Engineering a nanobody against an AraC-type DNA-binding domain

The surface covered by the nanobody was a patch of helices and adjoining loop on an AraC-type DNA-binding domain-containing protein from an unclassified Pantoea. It presented aromatic and aliphatic side chains alongside polar and charged ones. Every structure and every effect on binding described here was computed, not measured in a laboratory.

Target sequence: MVDSQKIIEGLTDWINLRLSEPLTIDKIAHRSGYTKWHLQRMFRRVKGTTLIAYIRNQRLEKAYAELLQTADSLSTVAQRNGFNSPESFSRAFTQRFILTPTEFRRIHNSAD

Starting nanobody sequence: EVQLVESGGGLVQAGGSLRLSCVASGITLGNDGLAWYRQPPGNERDWVATIIGDFTVYADSVKGRFTVSRDNAKNTLYLQMNSLEPEDTATYYCWDIRRKIWGQGTLVTVSS

In silico complex, binder last:
């Protein structure tokens, strides 16, 4: 019997090392050896969320740390984490983390 | 009046552990965003960890050694610090993201 939990854990390990790369459902399904439909059903059962939502959340968490620990532009951080534009990144970030990316950096850089 | 009060700091040897507390008064914490920052002697404040709802994220320098948590029944934010190094010596502050309120700080000194 194939252990879906073990398969999904291996897949998430692989995904989390490649968050800065293009990650399509097609690429992930090919890597897993399952069809897109079976993979997404198995992933939802094991993780309780969609594959797309999982990846987006992991990228936002990575971006949060990058904003506070680097001086990279918002455009660079957005692109590295798979967002189509700084504007879409800023909206998703603010919805998740309450303040805009710019506000977070301003507070972090407040030295005085 | 709204206040955050940190405690639990002190002198500890390298490799040791401490648990910091941040007690909120005048507000109910809930699922709002809270963070730990630290200020090494003679340096600027650095971000350490953030908790928003169930989401936690850590600076690279403390990942794997520090754990942030929240007990809403006690209106308290915690920072469990393990495997302490002399570089962790700092005044530690808790911060309420939405209200932009800082605590007074608690000093942690890690000796070699």

Numbering runs sequentially along each chain and follows no antibody scheme. Residues belong to the binder unless marked as the target's.

In the starting model, framework W47 lay against target Y64, A65, L68 and Q69, and D60 made a backbone hydrogen bond with target Q69. In the CDR2 loop, T50 and V57 met target Y64, I52 touched target F97, and F55 rested on target E61, R96 and F97. In CDR3, W95 contacted target I107, and I97 contacted target L99 and F104. Each variant was made from, and compared with, the best design so far, called the parent.

1. When F to V at position 55 and A to T at position 59 were applied together, binding was predicted to weaken. In the parent's CDR2, F55 lay against target E61, R96 and F97, while A59 only grazed target Q69. The variant could not be placed reliably on the target, so its contacts were unknown. Loss of the broad aromatic ring was a plausible cause, but the two changes were not separated.

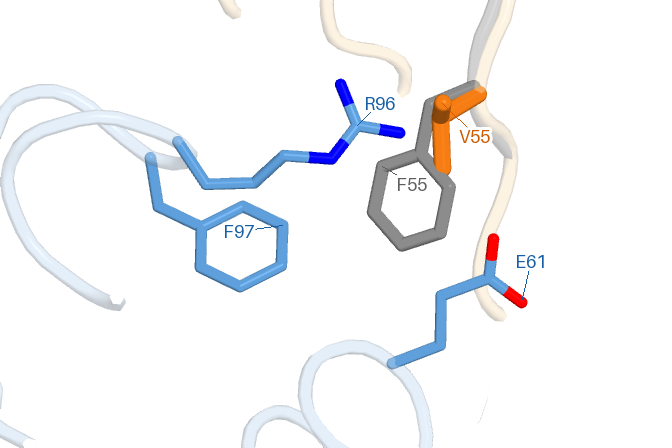
F to V at position 55, laid onto the parent's pose, with the old side chain gray, the new one orange and target E61, R96 and F97 blue. The close-ups each come from a single predicted structure, whose polar contacts are dashed; some don't hold up in repeat predictions, and the text doesn't count them.

2. Predicted affinity following F to L at position 55, with the parent as reference, decreased. No dependable binding position emerged. Leucine preserved hydrophobic character but lacked the flat ring that had met target F97 and the side chains of target E61 and R96, suggesting that shape mattered here as well as hydrophobicity.

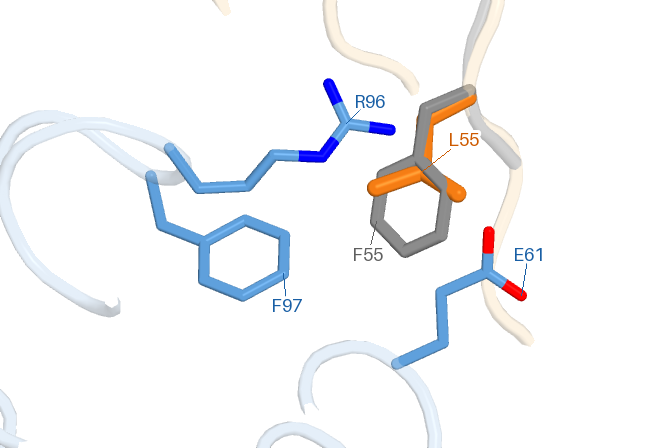
F to L at position 55, overlaid on the parent's pose beside target E61, R96 and F97.

3. With T to K at position 50, modelled binding went down. The parent's threonine both pressed against target Y64 and formed a hydrogen bond with it, whereas the variant's placement was uncertain. A long, flexible, charged lysine probably could not reproduce the close fit of a short side chain bearing a hydroxyl.

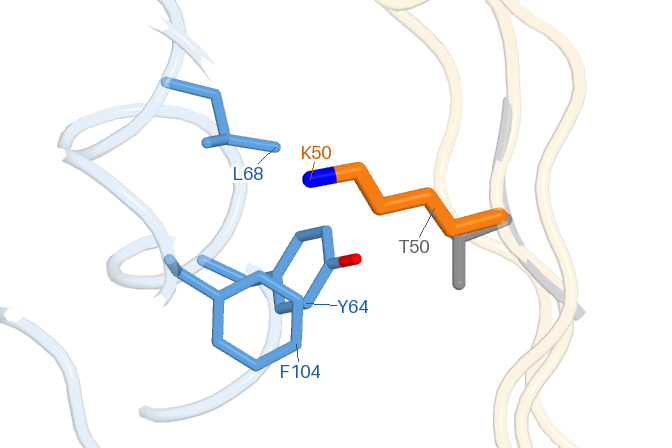
T to K at position 50, set in the parent's pose near target Y64, L68 and F104.

4. When F to K at position 55 was applied, the association was expected to weaken. The ring's packing against target E61, R96 and F97 gave way to an unresolved interface. Lysine might in principle have paired with target E61, but it also brought positive charge near target R96 and offered no aromatic face to target F97.

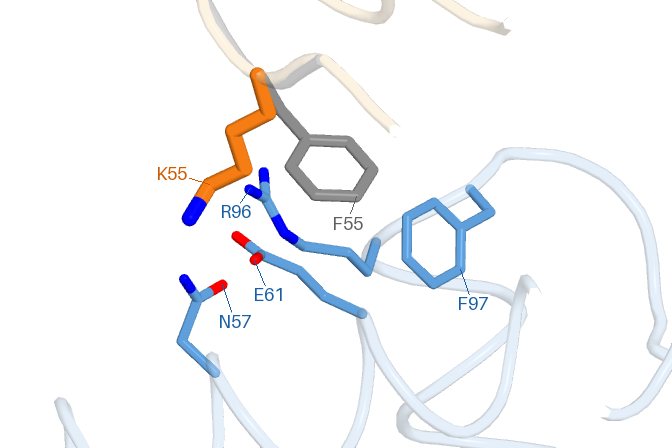
F to K at position 55, superimposed on the parent's pose with target N57, E61, R96 and F97.

5. Computed affinity following T to L at position 50 fell below that of the parent. Leucine had no hydroxyl with which to hydrogen bond to target Y64, and the model gave no trustworthy contacts for it. Both leucine and lysine were larger than threonine, so crowding, loss of that bond, or both could have explained the results.

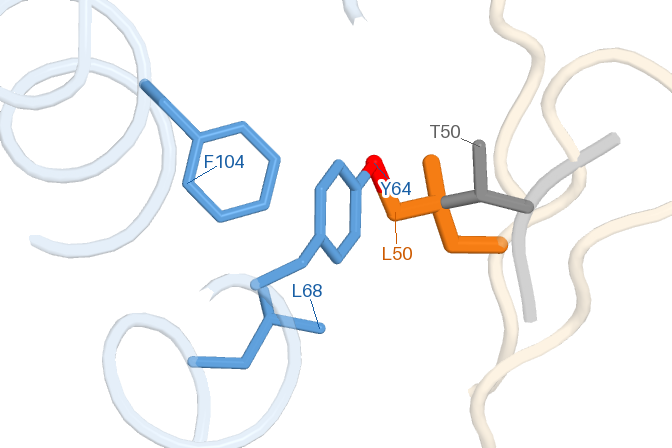
T to L at position 50, with target Y64, L68 and F104.

6. With W to L at position 95 and K to R at position 100, predicted binding went up. In CDR3, W95 had packed against target I107, which the smaller L95 only brushed. K100 had made no persistent contact, but R100 now lay against target I107, and framework R45 gained contact with target A111. Arginine can pack through its aliphatic stem and flat guanidinium group, so it may have taken over surface that tryptophan vacated. Neither change could be credited alone, and both were carried into the new parent.

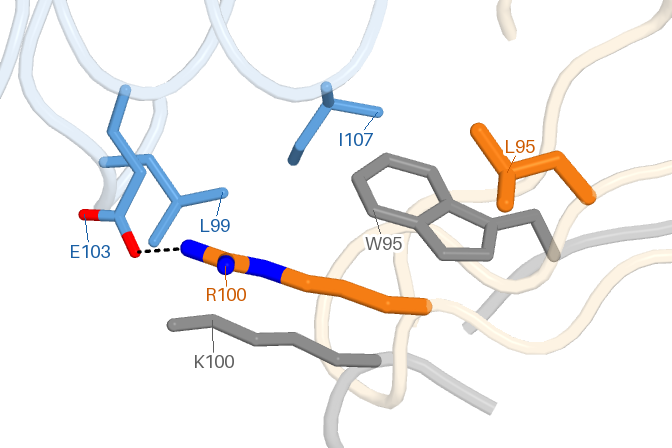
W to L at position 95 and K to R at position 100, with target L99, E103 and I107.

7. When R to A at position 98 was applied, binding was predicted to weaken sharply. R98, in CDR3, had no stable target contact in the parent, and the variant had no reliable placement, so the contacts did not explain the loss. An indirect role in loop shape or charge balance was possible.

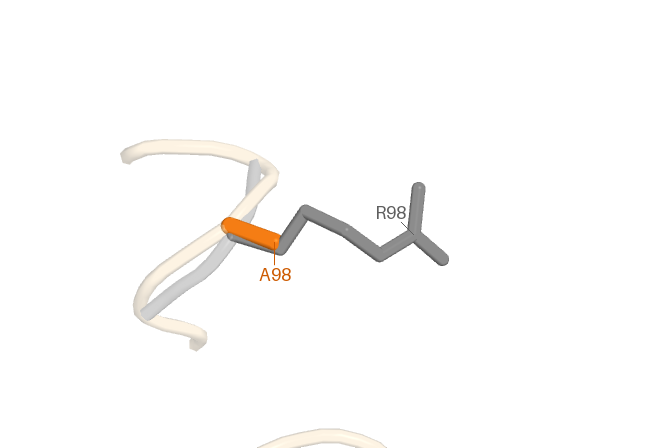
R to A at position 98 in the parent's pose, with no target residue near enough to draw.

8. Modelled affinity following A to V at position 59 decreased relative to the parent. Alanine had only skimmed target Q69, and the valine variant's contacts could not be established. So light a contact explained little, although valine here and threonine in variant 1 both added a branch close to the backbone, where room may have been limited.

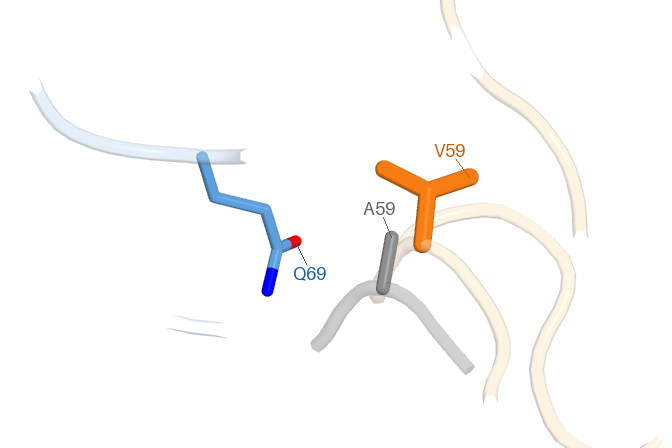
A to V at position 59, beside target Q69.

9. With L to Y at position 95, computed binding went down. Leucine had made glancing contact with target I107, and the tyrosine variant did not settle into a credible complex. A bulky ring with a polar tip may have suited this aliphatic neighbour less well, a reading compatible with the earlier replacement of tryptophan.

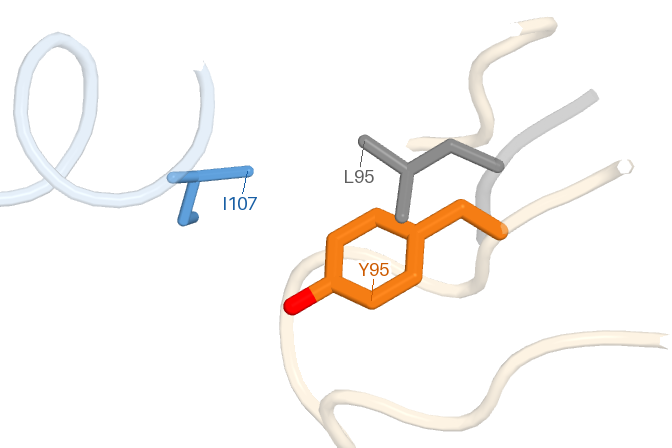
L to Y at position 95, beside target I107.

10. When F to V at position 55 was applied alone, the interaction was expected to weaken greatly. The parent's ring still met target E61, R96 and F97, while the variant's position was undetermined. Unlike variant 1, this comparison isolated the valine, which was probably too short to span the same surface.

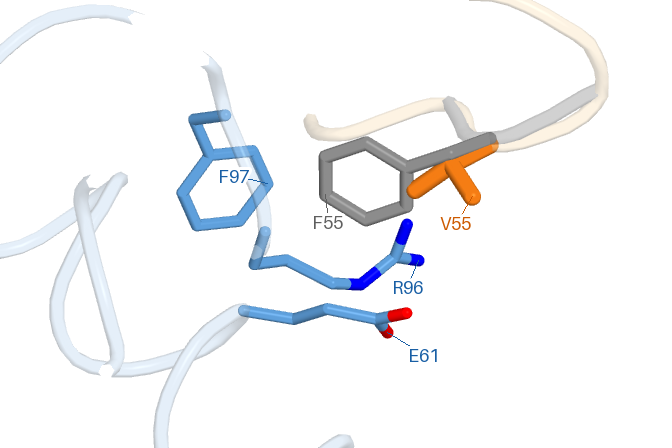
F to V at position 55, laid onto the parent's pose near target E61, R96 and F97.

11. Predicted affinity following F to K at position 55 and I to L at position 97 dropped far below the parent's. F55 had contacted target E61, R96 and F97, and I97 had rested on target F104, but no convincing arrangement replaced these contacts. Lysine at 55 had already been unfavorable alone, so the result said little about leucine at 97.

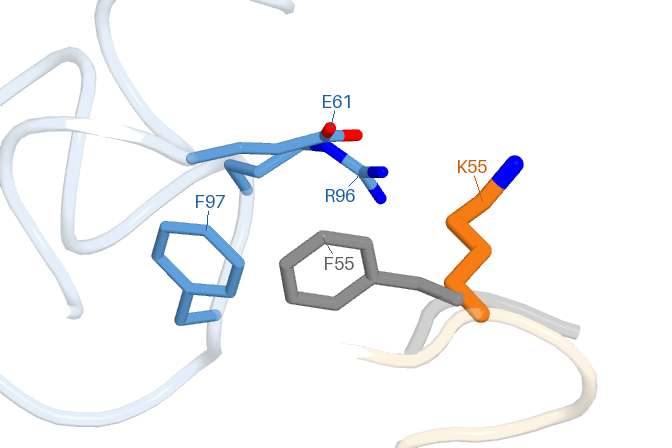
F to K at position 55, overlaid on the parent's pose with target E61, R96 and F97.

12. With T to I at position 50 and R to W at position 100, modelled binding went down steeply. T50 had packed and hydrogen bonded with target Y64, and R100 had leaned on target I107. The new contacts were uncertain. Isoleucine kept threonine's branching without its hydroxyl, while tryptophan exchanged a flexible cation for a rigid ring, and either could have contributed.

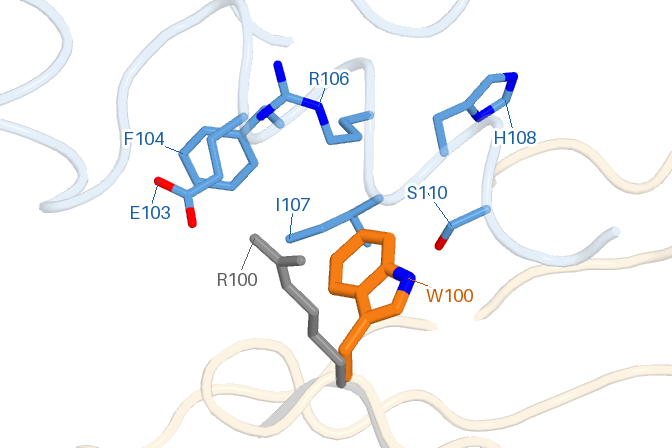
R to W at position 100, set in the parent's pose among target E103, F104, R106, I107, H108 and S110.

13. When I to M at position 97 was applied, the hold on the target was predicted to weaken. Isoleucine had sat against the ring of target F104, and the variant could not be positioned with confidence. Both side chains were hydrophobic, which suggested that the compact, branched one fitted better than the longer, more flexible one.

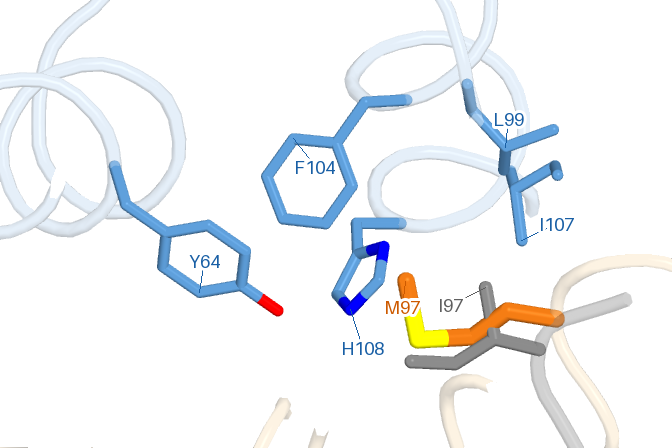
I to M at position 97, with target Y64, L99, F104, I107 and H108.

14. Computed affinity following V to P at position 57, with the parent as reference, increased. Valine had packed against target Y64 and proline did the same, so no new partner at this position accounted for the gain. Proline rings often stack well on aromatic side chains, and the restricted backbone may also have steadied CDR2. P57 joined L95 and R100 in the new parent.

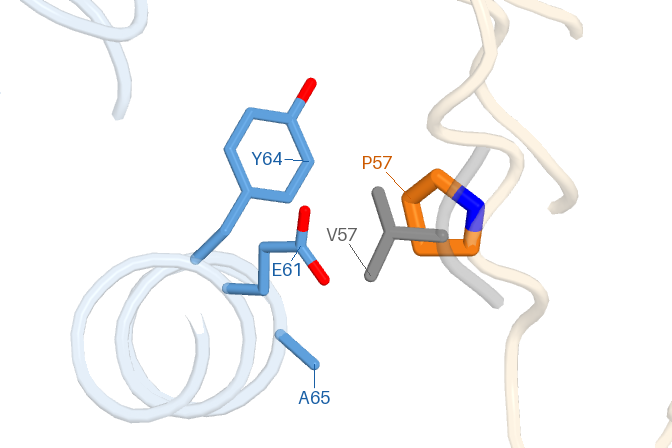
V to P at position 57, with target E61, Y64 and A65.

15. With F to Y at position 55 and I to V at position 97, predicted binding went down markedly. In this parent, F55 met target E61, Y64 and F97, and I97 met target F104. The variant yielded no dependable complex. Tyrosine added a hydroxyl that may have been costly to bury, and valine removed a carbon from a hydrophobic contact, but their effects could not be told apart.

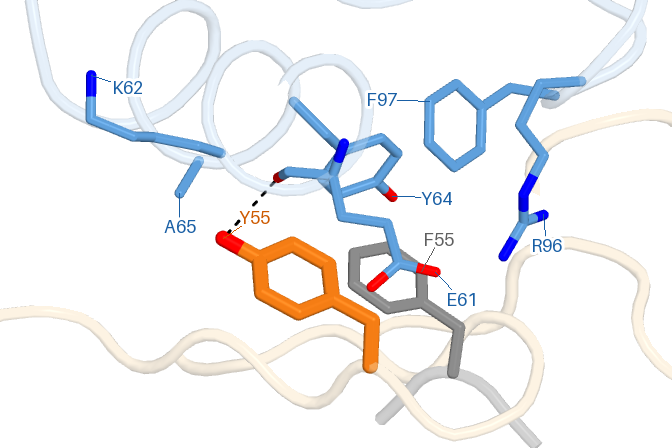
F to Y at position 55, with target E61, K62, Y64, A65, R96 and F97.

16. When I to Y at position 97 and R to N at position 100 were applied, binding was expected to weaken substantially. I97 and R100 had lain against target F104 and I107, respectively, and the variant's interface was unresolved. Tyrosine may have been too bulky, or asparagine too short and polar, but neither was tested alone.

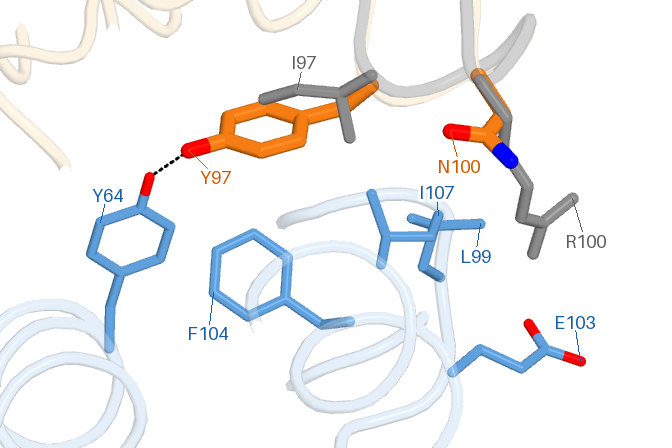
I to Y at position 97 and R to N at position 100, with target Y64, L99, E103, F104 and I107.

17. Predicted affinity following I to W at position 52 increased greatly over the parent's. In the parent's CDR2, I52 touched target Y64, whereas W52 packed against target F97, I98 and F104. The large indole ring probably covered this hydrophobic cluster more fully than isoleucine could. Elsewhere, framework Y37 gained contact with target I107 as R100 lost it, and framework W102 met target H108 and hydrogen bonded to target S110. The change was retained.

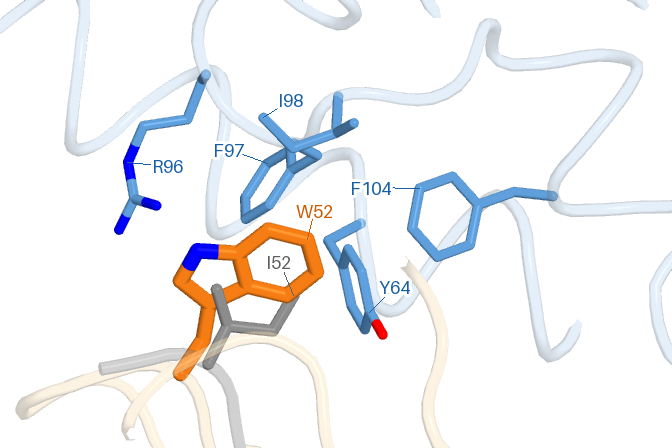
I to W at position 52, with target Y64, R96, F97, I98 and F104.

Variant 17 was the best design overall. It carried W52, P57, L95 and R100, had a confidently modelled interface, and was predicted to bind far better than the starting nanobody.

Final nanobody sequence: EVQLVESGGGLVQAGGSLRLSCVASGITLGNDGLAWYRQPPGNERDWVATIWGDFTPYADSVKGRFTVSRDNAKNTLYLQMNSLEPEDTATYYCLDIRRRIWGQGTLVTVSS

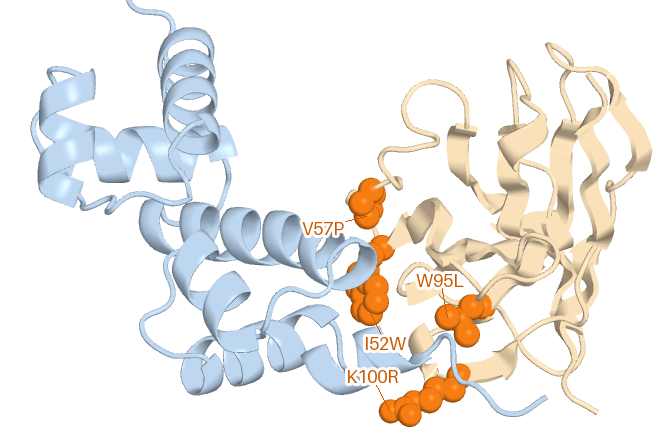
The whole final complex, with the target pale blue, the binder pale orange and the side chains that differ from the start as orange spheres.

For this target, the predictions favored a CDR2 closely fitted to the aromatic surface around target Y64, F97 and F104. That meant a small hydroxyl-bearing threonine at 50 to hydrogen bond with target Y64, a large aromatic tryptophan at 52, phenylalanine at 55, and proline at 57. In CDR3, they favored branched, hydrophobic I97 against target L99, F104 and I107, together with R98, which in the final model lay on target I98. L95 and R100 were favored as a pair, the former finally touching target I107 and the latter forming a salt bridge with target E103. Framework Y37, W47, D60 and W102 completed the interface, although none was varied.

The predictions argued against aliphatic or positively charged replacements at 55, larger side chains lacking a hydroxyl at 50, valine at 59, tyrosine at 95, methionine at 97 and alanine at 98. Tyrosine at 55, the other replacements at 97, and tryptophan or asparagine at 100 were tried only in unfavorable pairs, so the case against each was less certain. Hydrophobicity alone was a poor guide, and the modelled surface appeared to require a particular size and shape at each position.